Side-chain edits at the interface of an antibody Fv with ferrous iron transport protein A

The target was ferrous iron transport protein A from Gammaproteobacteria: MLTLWDAPKGASVTITGLKQGLHQLVLNRLSEMGLDQGQTVLCLRRSPFNGPVVVAIADCVYSLEQQIASHIFIQPLS

The starting binder was an antibody Fv with these variable domains: VH: QVQLVESGAEVKKPGSSVKVSCKASGGTFSTYSYSWVRQAPGRGLEWMGRFTAVFGTANYAQNFPGRVTITADKSTSTVYMELRSLTSDDTAVYYCARATLAGILDVWGQGTMVTVSS VL: AIRMTQSPSTLSASVGDRVTITCRASQTIYYDLAWYQQKPGKAPKLLIYDASTLQSGVPSRFSGSGSGTEFTLTISSLQPDDFATYYCQQTLDTLLVTFGQGTRLEIK

Predicted starting complex, target first:
Amino acid sequence: MLTLWDAPKGASVTITGLKQGLHQLVLNRLSEMGLDQGQTVLCLRRSPFNGPVVVAIADCVYSLEQQIASHIFIQPLS
Amino acid sequence: QVQLVESGAEVKKPGSSVKVSCKASGGTFSTYSYSWVRQAPGRGLEWMGRFTAVFGTANYAQNFPGRVTITADKSTSTVYMELRSLTSDDTAVYYCARATLAGILDVWGQGTMVTVSS
Amino acid sequence: AIRMTQSPSTLSASVGDRVTITCRASQTIYYDLAWYQQKPGKAPKLLIYDASTLQSGVPSRFSGSGSGTEFTLTISSLQPDDFATYYCQQTLDTLLVTFGQGTRLEIK
């Protein structure tokens, strides 16, 4: 099972769940962003030097740090 | 049963290249990522890079700049690692390993001994 | 890169002993840690993932604990089959995998 941190630039993926270990405030924010099971996410680009991955969720663009993206399980868009 | 079977041992001269194969059986090739990990005699484990089958992409460790290429052939469920510009410091056992959960290496090949002799 | 440091480098123990091996990460890796056992001439074998979850077929005398930056592997009653080298691996950064340097567990 892959995480959002694994997704290359241009990949479209579906959220399959969240790995435990993130602070509750972070979990609440991810829910507000619509990062629920079944949500489609597009990886727009990756920042250099292990910087954030930039993603599109619906019509919004977000910058996700490694710690967050590594706890979001994905699968390729079917 | 899931198995990873690697190609046979190799003896190489400095400056040459080696290409090790890893054939996966049991399970769907495209649902996994595959790492190459080497171990010099008496030394620890050193990650070299990985191939993510569903994306067809590879990522590499920083200590092999420009020397490693990891590829795959989906039709034969085989992952390859090519290491170029060999030196005696590259003498090691080369393992392939499959990841199922976020980089956890749950299945390992038997290892391929590569000897680089001057 | 996330650096993983194991301690001790070598541990001598007798059958029946309780042993503990420590792994430290250079930054928080939450629970994203795996432990491997390797015997001479053999490939590593996964023991524990997500810090504390035993892989199928691993004896219950093995346990793992910790979170953040400090983790331990414990063998509650050492058996002859347990003399091996143990490695930790962080699983937070799957694009740049790193292992601890290893801990060799020897018979006393």

All structures and binding effects described here were predicted by a model, and none is an experimental finding. Residues are numbered sequentially along each chain, not by an antibody scheme.

In the starting complex, the heavy chain covered the target's N-terminal segment. Its CDR-H3 made backbone hydrogen bonds with target Met1, while in CDR-H2, Arg50 formed a salt bridge with target Asp6 and Phe55 lay on a nonpolar patch around target Leu2 and Pro8. The light chain met a more polar surface. Its Asp32 and Asp50 paired with target Lys19, and its CDR-L3 reached target Trp5, Asp6, Asn50, Gln66 and Ser70. Each design was made from, and compared with, the best one so far, called the parent sequence.

The first design, heavy-chain L101M + light-chain D32E, was strongly disfavored by the calculation. Heavy-chain Leu101 had only grazed target Met1, whereas light-chain Asp32 had held both a salt bridge to target Lys19 and a hydrogen bond to target His71. Glutamate keeps the charge but carries it one methylene farther out, which may have spoiled that arrangement. The edited Fv could not be placed reliably on the target, however, and neither edit could be blamed alone.

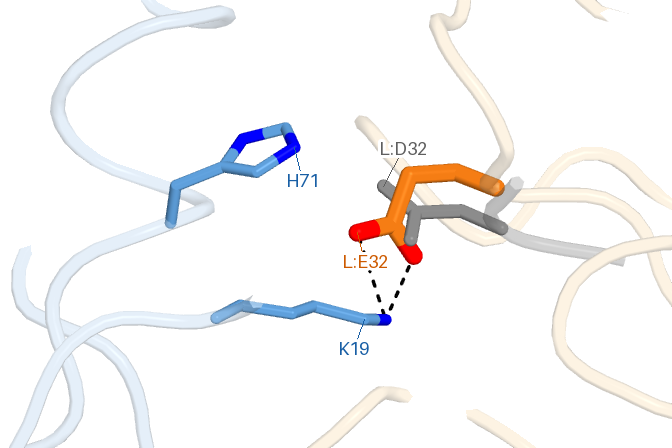
Light-chain D32E is shown beside target Lys19 and His71, with the old side chain in gray, the new one in orange and target residues in blue. Only one of the repeated predictions is pictured each time, with dashes for its possible hydrogen bonds; some don't hold up in repeat predictions, and the text doesn't count them.

Heavy-chain L101N left the modelled interaction about the same. The asparagine lightly brushed target Met1 and Lys19, and neighboring heavy-chain Thr100 lost its backbone hydrogen bond to Met1. Tolerance of a polar replacement suggested that the leucine had contributed little. The parent sequence was kept.

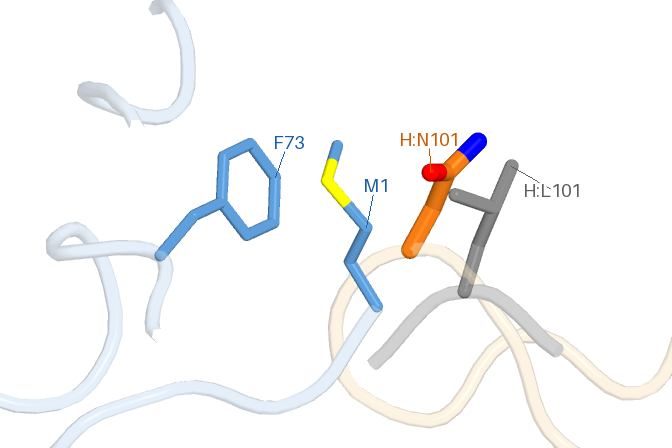
Heavy-chain L101N is shown with target Met1 and Phe73.

Light-chain Y30D was level with the parent sequence by the score. The CDR-L1 tyrosine had rested against target Gln67 and His71, and the smaller aspartate kept only His71. Meanwhile, light-chain Thr28 gained a backbone hydrogen bond to Gln67, and light-chain Leu92 settled against target Gln66 and Gln67. These gains may have offset the missing ring. The edit was not retained.

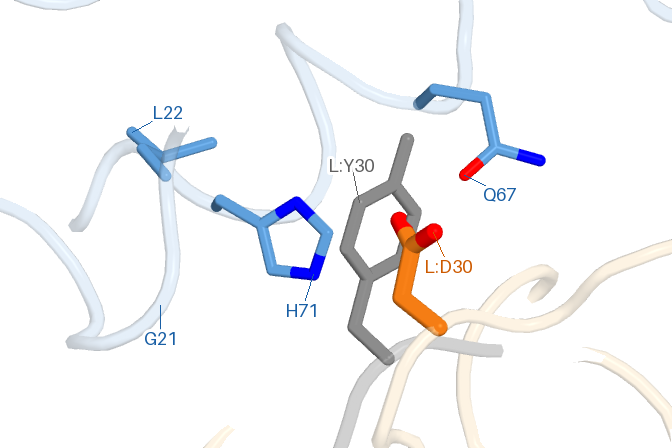
Light-chain Y30D is shown among target Gly21, Leu22, Gln67 and His71.

With heavy-chain A102P, the modelled interaction became much stronger. The CDR-H3 alanine had made a hydrogen bond from its backbone to that of target Met1. Proline gave up this bond but fitted against target Met1, Leu2, Thr3 and Phe73. Its ring adds nonpolar surface and restricts backbone rotation, so it probably filled this largely hydrophobic spot better and may also have steadied the loop. This design became the parent sequence.

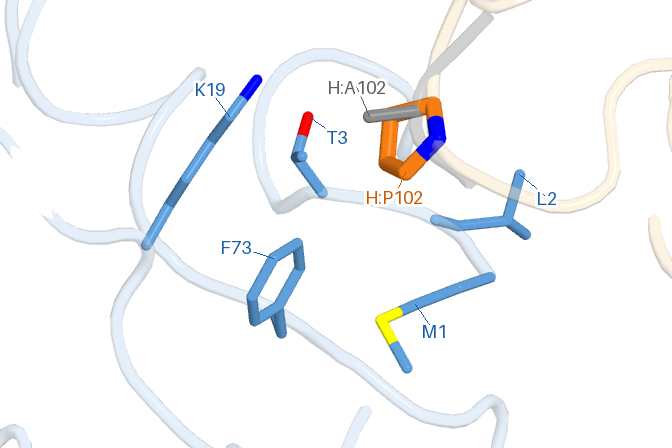
Heavy-chain A102P is shown with target Met1, Leu2, Thr3, Lys19 and Phe73.

Heavy-chain T28S was neither favored nor disfavored by the calculation. Neither residue at this CDR-H1 position made a lasting contact with the target, so removing a methyl group presumably went unfelt at the interface. The threonine was kept.

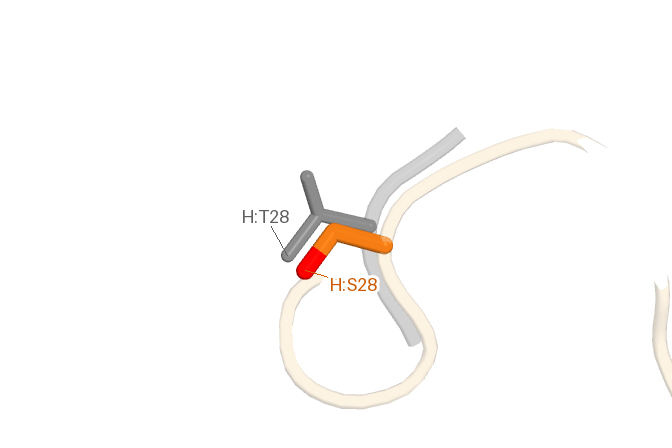
Heavy-chain T28S is shown with no target residue near enough to draw.

The next design, light-chain D93F, was far inferior by the score. Asp93 in CDR-L3 had formed hydrogen bonds with target Trp5, Asn50 and Gln66, all of which have side-chain NH groups suited to a carboxylate. Phenylalanine lay against target Gln66 and Gln67 but made none of those bonds. Nonpolar bulk appeared to be a poor substitute for the polar network, and the edit was dropped.

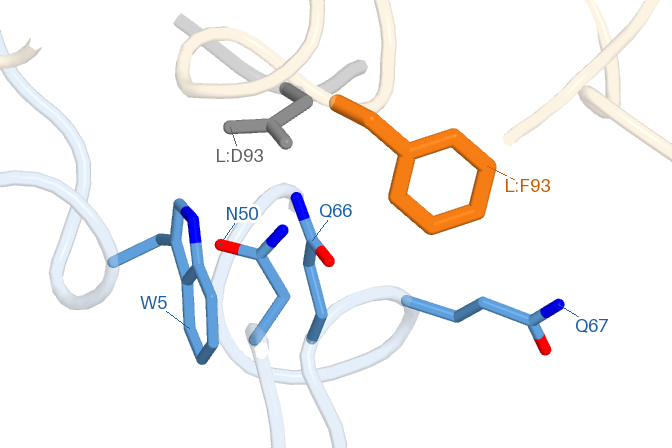
Light-chain D93F is shown among target Trp5, Asn50, Gln66 and Gln67.

Light-chain D32L weakened the modelled interaction. Leucine still touched target Lys19, but the salt bridge and the hydrogen bond to target His71 were gone. Other contacts shifted in both directions: light-chain Tyr31, for example, gained a hydrogen bond to the backbone of target Gln20, while light-chain Tyr30 parted from His71. The likeliest cost was placing a hydrocarbon beside a charged lysine that had been paired with a carboxylate. Asp32 stayed.

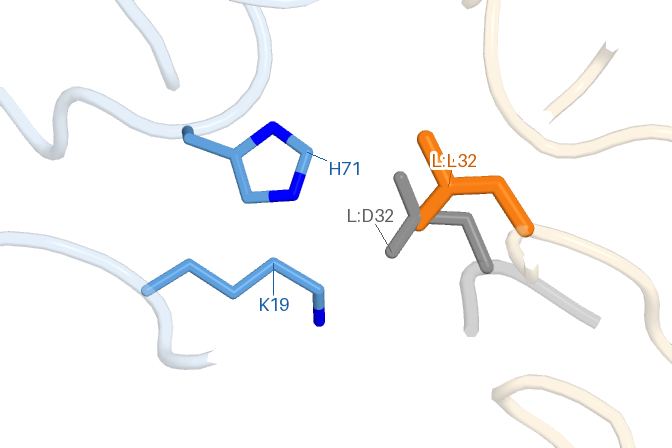
Light-chain D32L is shown beside target Lys19 and His71.

Light-chain T94I was heavily disfavored by the calculation. The threonine had hydrogen-bonded to target Asp6, whereas isoleucine merely leaned against it, and adjacent light-chain Asp93 lost its bond to target Trp5. A new contact between heavy-chain Phe55 and Asp6 evidently did not compensate. Since threonine and isoleucine are both beta-branched, the result pointed to the missing hydroxyl and the added bulk beside a charged group. The edit was discarded.

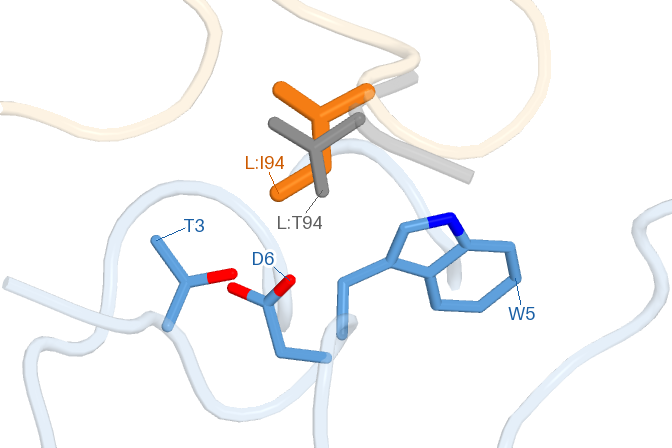
Light-chain T94I is shown with target Thr3, Trp5 and Asp6.

After light-chain L95F, the modelled interaction was much weaker. Like leucine, phenylalanine lay against target Trp5, and it also reached target Arg46. However, light-chain Asp93 lost its hydrogen bond to Trp5, and heavy-chain Thr57 lost contact with target Pro8. The larger, stiffer side chain may have fitted only by disturbing the surrounding interface. Leu95 was retained.

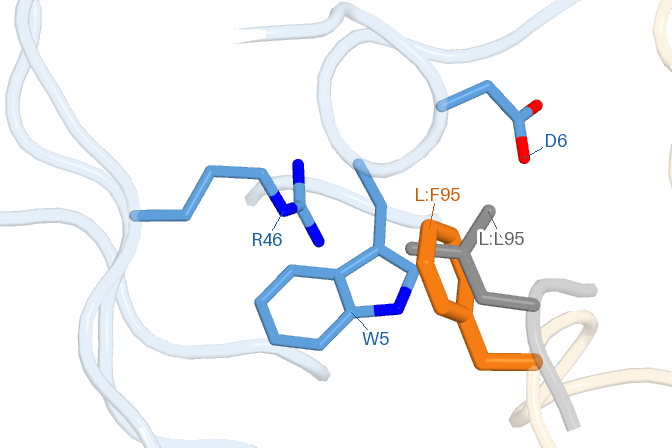
Light-chain L95F is shown with target Trp5, Asp6 and Arg46.

Light-chain D32E + L95Y proved far inferior by the score and was not carried forward. No dependable binding arrangement emerged, so the former contacts of Asp32 with target Lys19 and His71, and of Leu95 with target Trp5, could not be compared with new ones. The outcome was consistent with an aromatic ring being unsuitable at position 95, but the share due to the glutamate was unknown.

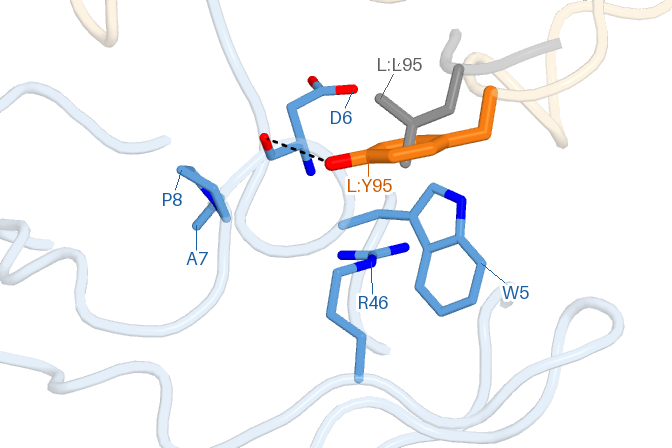
Light-chain L95Y is shown with target Trp5, Asp6, Ala7, Pro8 and Arg46.

Light-chain T94A was disfavored by the calculation. Alanine scarcely reached target Asp6, to which threonine had been hydrogen-bonded, and light-chain Asp93 lost its bond to target Asn50. Because a smaller residue also did harm, bulk alone was unlikely to explain the larger penalty for isoleucine. The hydroxyl itself seemed to matter, and Thr94 was kept.

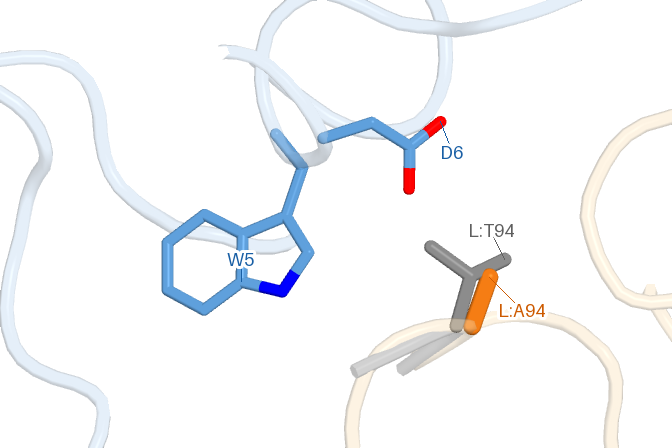
Light-chain T94A is shown beside target Trp5 and Asp6.

Heavy-chain T52V + F55W strengthened the modelled interaction. Valine, similar in shape to threonine but nonpolar, kept the contact with target Leu2. Tryptophan preserved the phenylalanine's contacts with target Leu2, Ala7, Pro8 and Ala11, gave up Val13, and added Asp6, Ile74 and Pro76. The broader ring plausibly covered this mostly hydrophobic patch more fully, and valine may have suited the leucine better, but their contributions were not separated. Both edits entered the parent sequence.

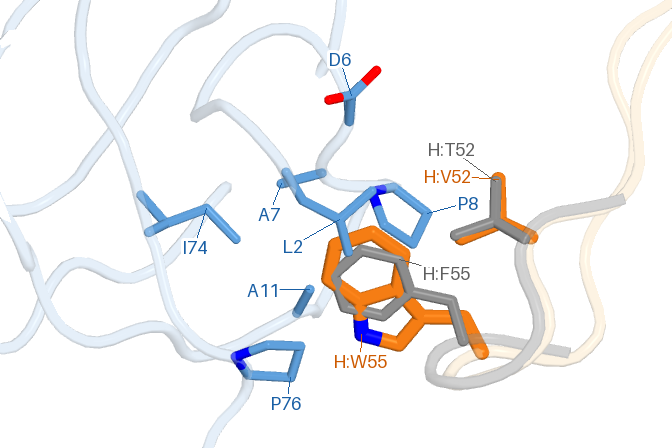
Heavy-chain T52V + F55W is shown with target Leu2, Asp6, Ala7, Pro8, Ala11, Ile74 and Pro76.

The design carrying light-chain T94P was far inferior to the parent sequence by the score. Proline made only glancing contact with target Trp5 and Asp6, in place of the threonine's hydrogen bond to Asp6. Light-chain Asp93 lost its bond to target Asn50, and the packing of light-chain Leu92 shifted from target Ser70 to Gln66. Besides lacking a hydroxyl, proline may have forced CDR-L3 into a less suitable shape. The edit was set aside.

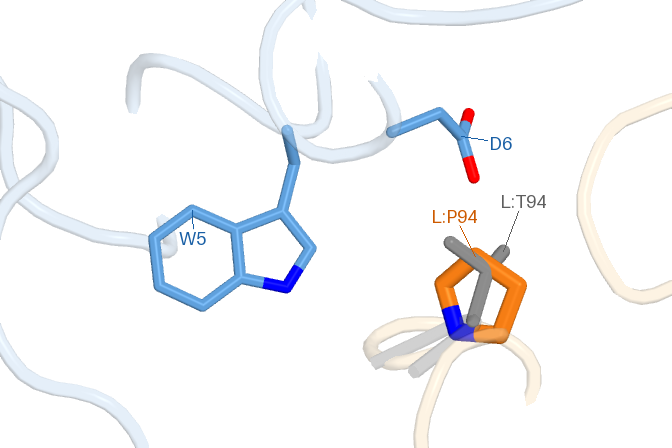
Light-chain T94P is shown beside target Trp5 and Asp6.

With light-chain Y31Q + D50L, the modelled interaction grew weaker. Tyr31 had lain against target Gly21, whereas glutamine only skimmed target Gln20. Asp50 in CDR-L2 had formed a salt bridge with target Lys19, whereas leucine found no stable partner. Light-chain Asp32 also lost its hydrogen bond to target His71. The loss of the ring, the charge or both could have been responsible, and neither edit was kept.

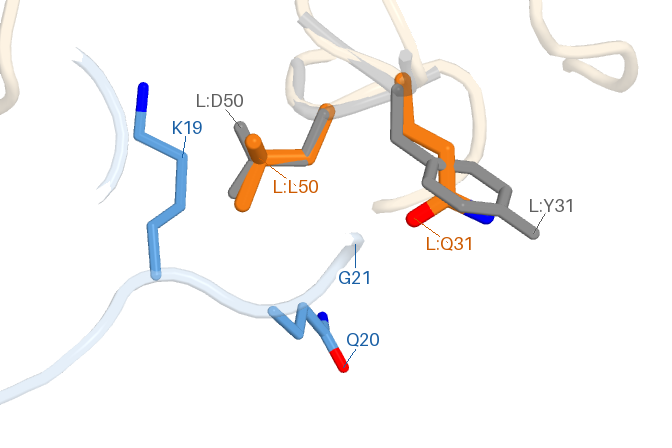
Light-chain Y31Q + D50L is shown with target Lys19, Gln20 and Gly21.

Light-chain L92D was favored by the calculation. Aspartate gave up the leucine's packing against target Ser70 but kept the backbone hydrogen bond to it, and it bonded to target Gln66 through both backbone and side chain. A polar residue probably suited this polar helical surface better. Light-chain Thr28 gained a backbone hydrogen bond to target Gln67, and light-chain Tyr30 and Asp32 nestled against target Gly21 and Lys19, respectively. In exchange, light-chain Asp93 lost its hydrogen bond to Gln66 and light-chain Asp50 lost its salt bridge with Lys19, suggesting that neither link was indispensable. The edit was adopted.

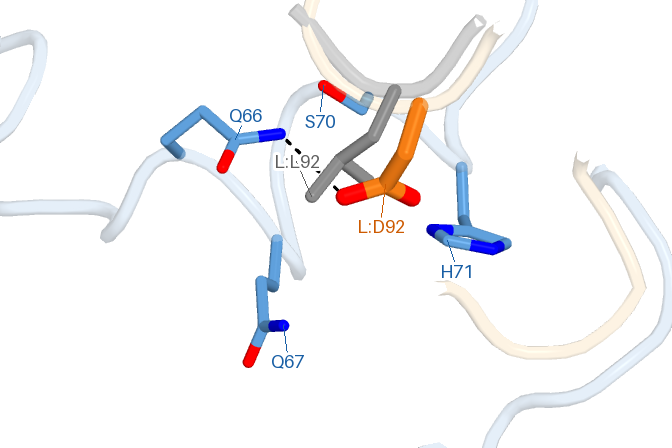
Light-chain L92D is shown among target Gln66, Gln67, Ser70 and His71.

The best design overall combined heavy-chain T52V + F55W + A102P with light-chain L92D. It was far superior to the starting Fv by the score, and its interface was predicted with confidence.

Its sequence was: VH: QVQLVESGAEVKKPGSSVKVSCKASGGTFSTYSYSWVRQAPGRGLEWMGRFVAVWGTANYAQNFPGRVTITADKSTSTVYMELRSLTSDDTAVYYCARATLPGILDVWGQGTMVTVSS VL: AIRMTQSPSTLSASVGDRVTITCRASQTIYYDLAWYQQKPGKAPKLLIYDASTLQSGVPSRFSGSGSGTEFTLTISSLQPDDFATYYCQQTDDTLLVTFGQGTRLEIK

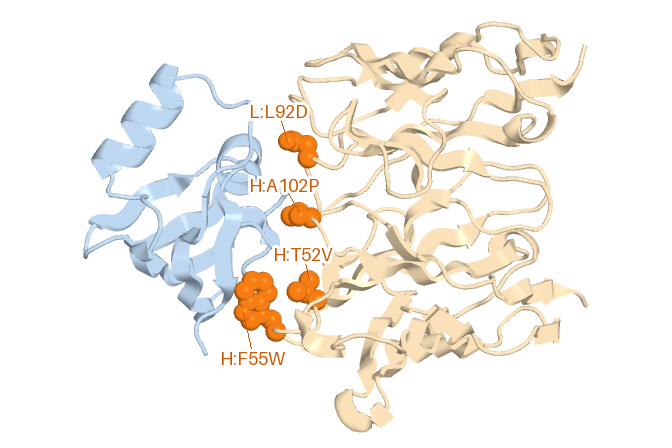
The whole final complex is shown with the target in pale blue, the binder in pale orange and the side chains that differ from the start as orange spheres.

Taken together, the predictions favored a binder with a largely nonpolar face for the target's N-terminal segment and neighboring strand. Heavy-chain Pro102 suited the spot formed by target Met1, Leu2, Thr3 and Phe73, and heavy-chain Val52 with Trp55 suited the patch around target Leu2, Pro8 and Pro76, while heavy-chain Arg50 remained paired with target Asp6. Heavy-chain positions 28 and 101 and light-chain position 30 each tolerated the edit tried alone there, without gain.

On the light chain, the predictions favored short polar side chains matched to specific partners: Asp32 for target Lys19 and His71, Asp92 for target Gln66, Asp93 for target Trp5 and Asn50, and Thr94 for target Asp6. They also preferred light-chain Leu95 against Trp5. The light-chain changes to avoid were nonpolar replacements at positions 32, 93 and 94, the joint loss of Tyr31 and Asp50, and an aromatic ring at position 95, even when it touched more of the target.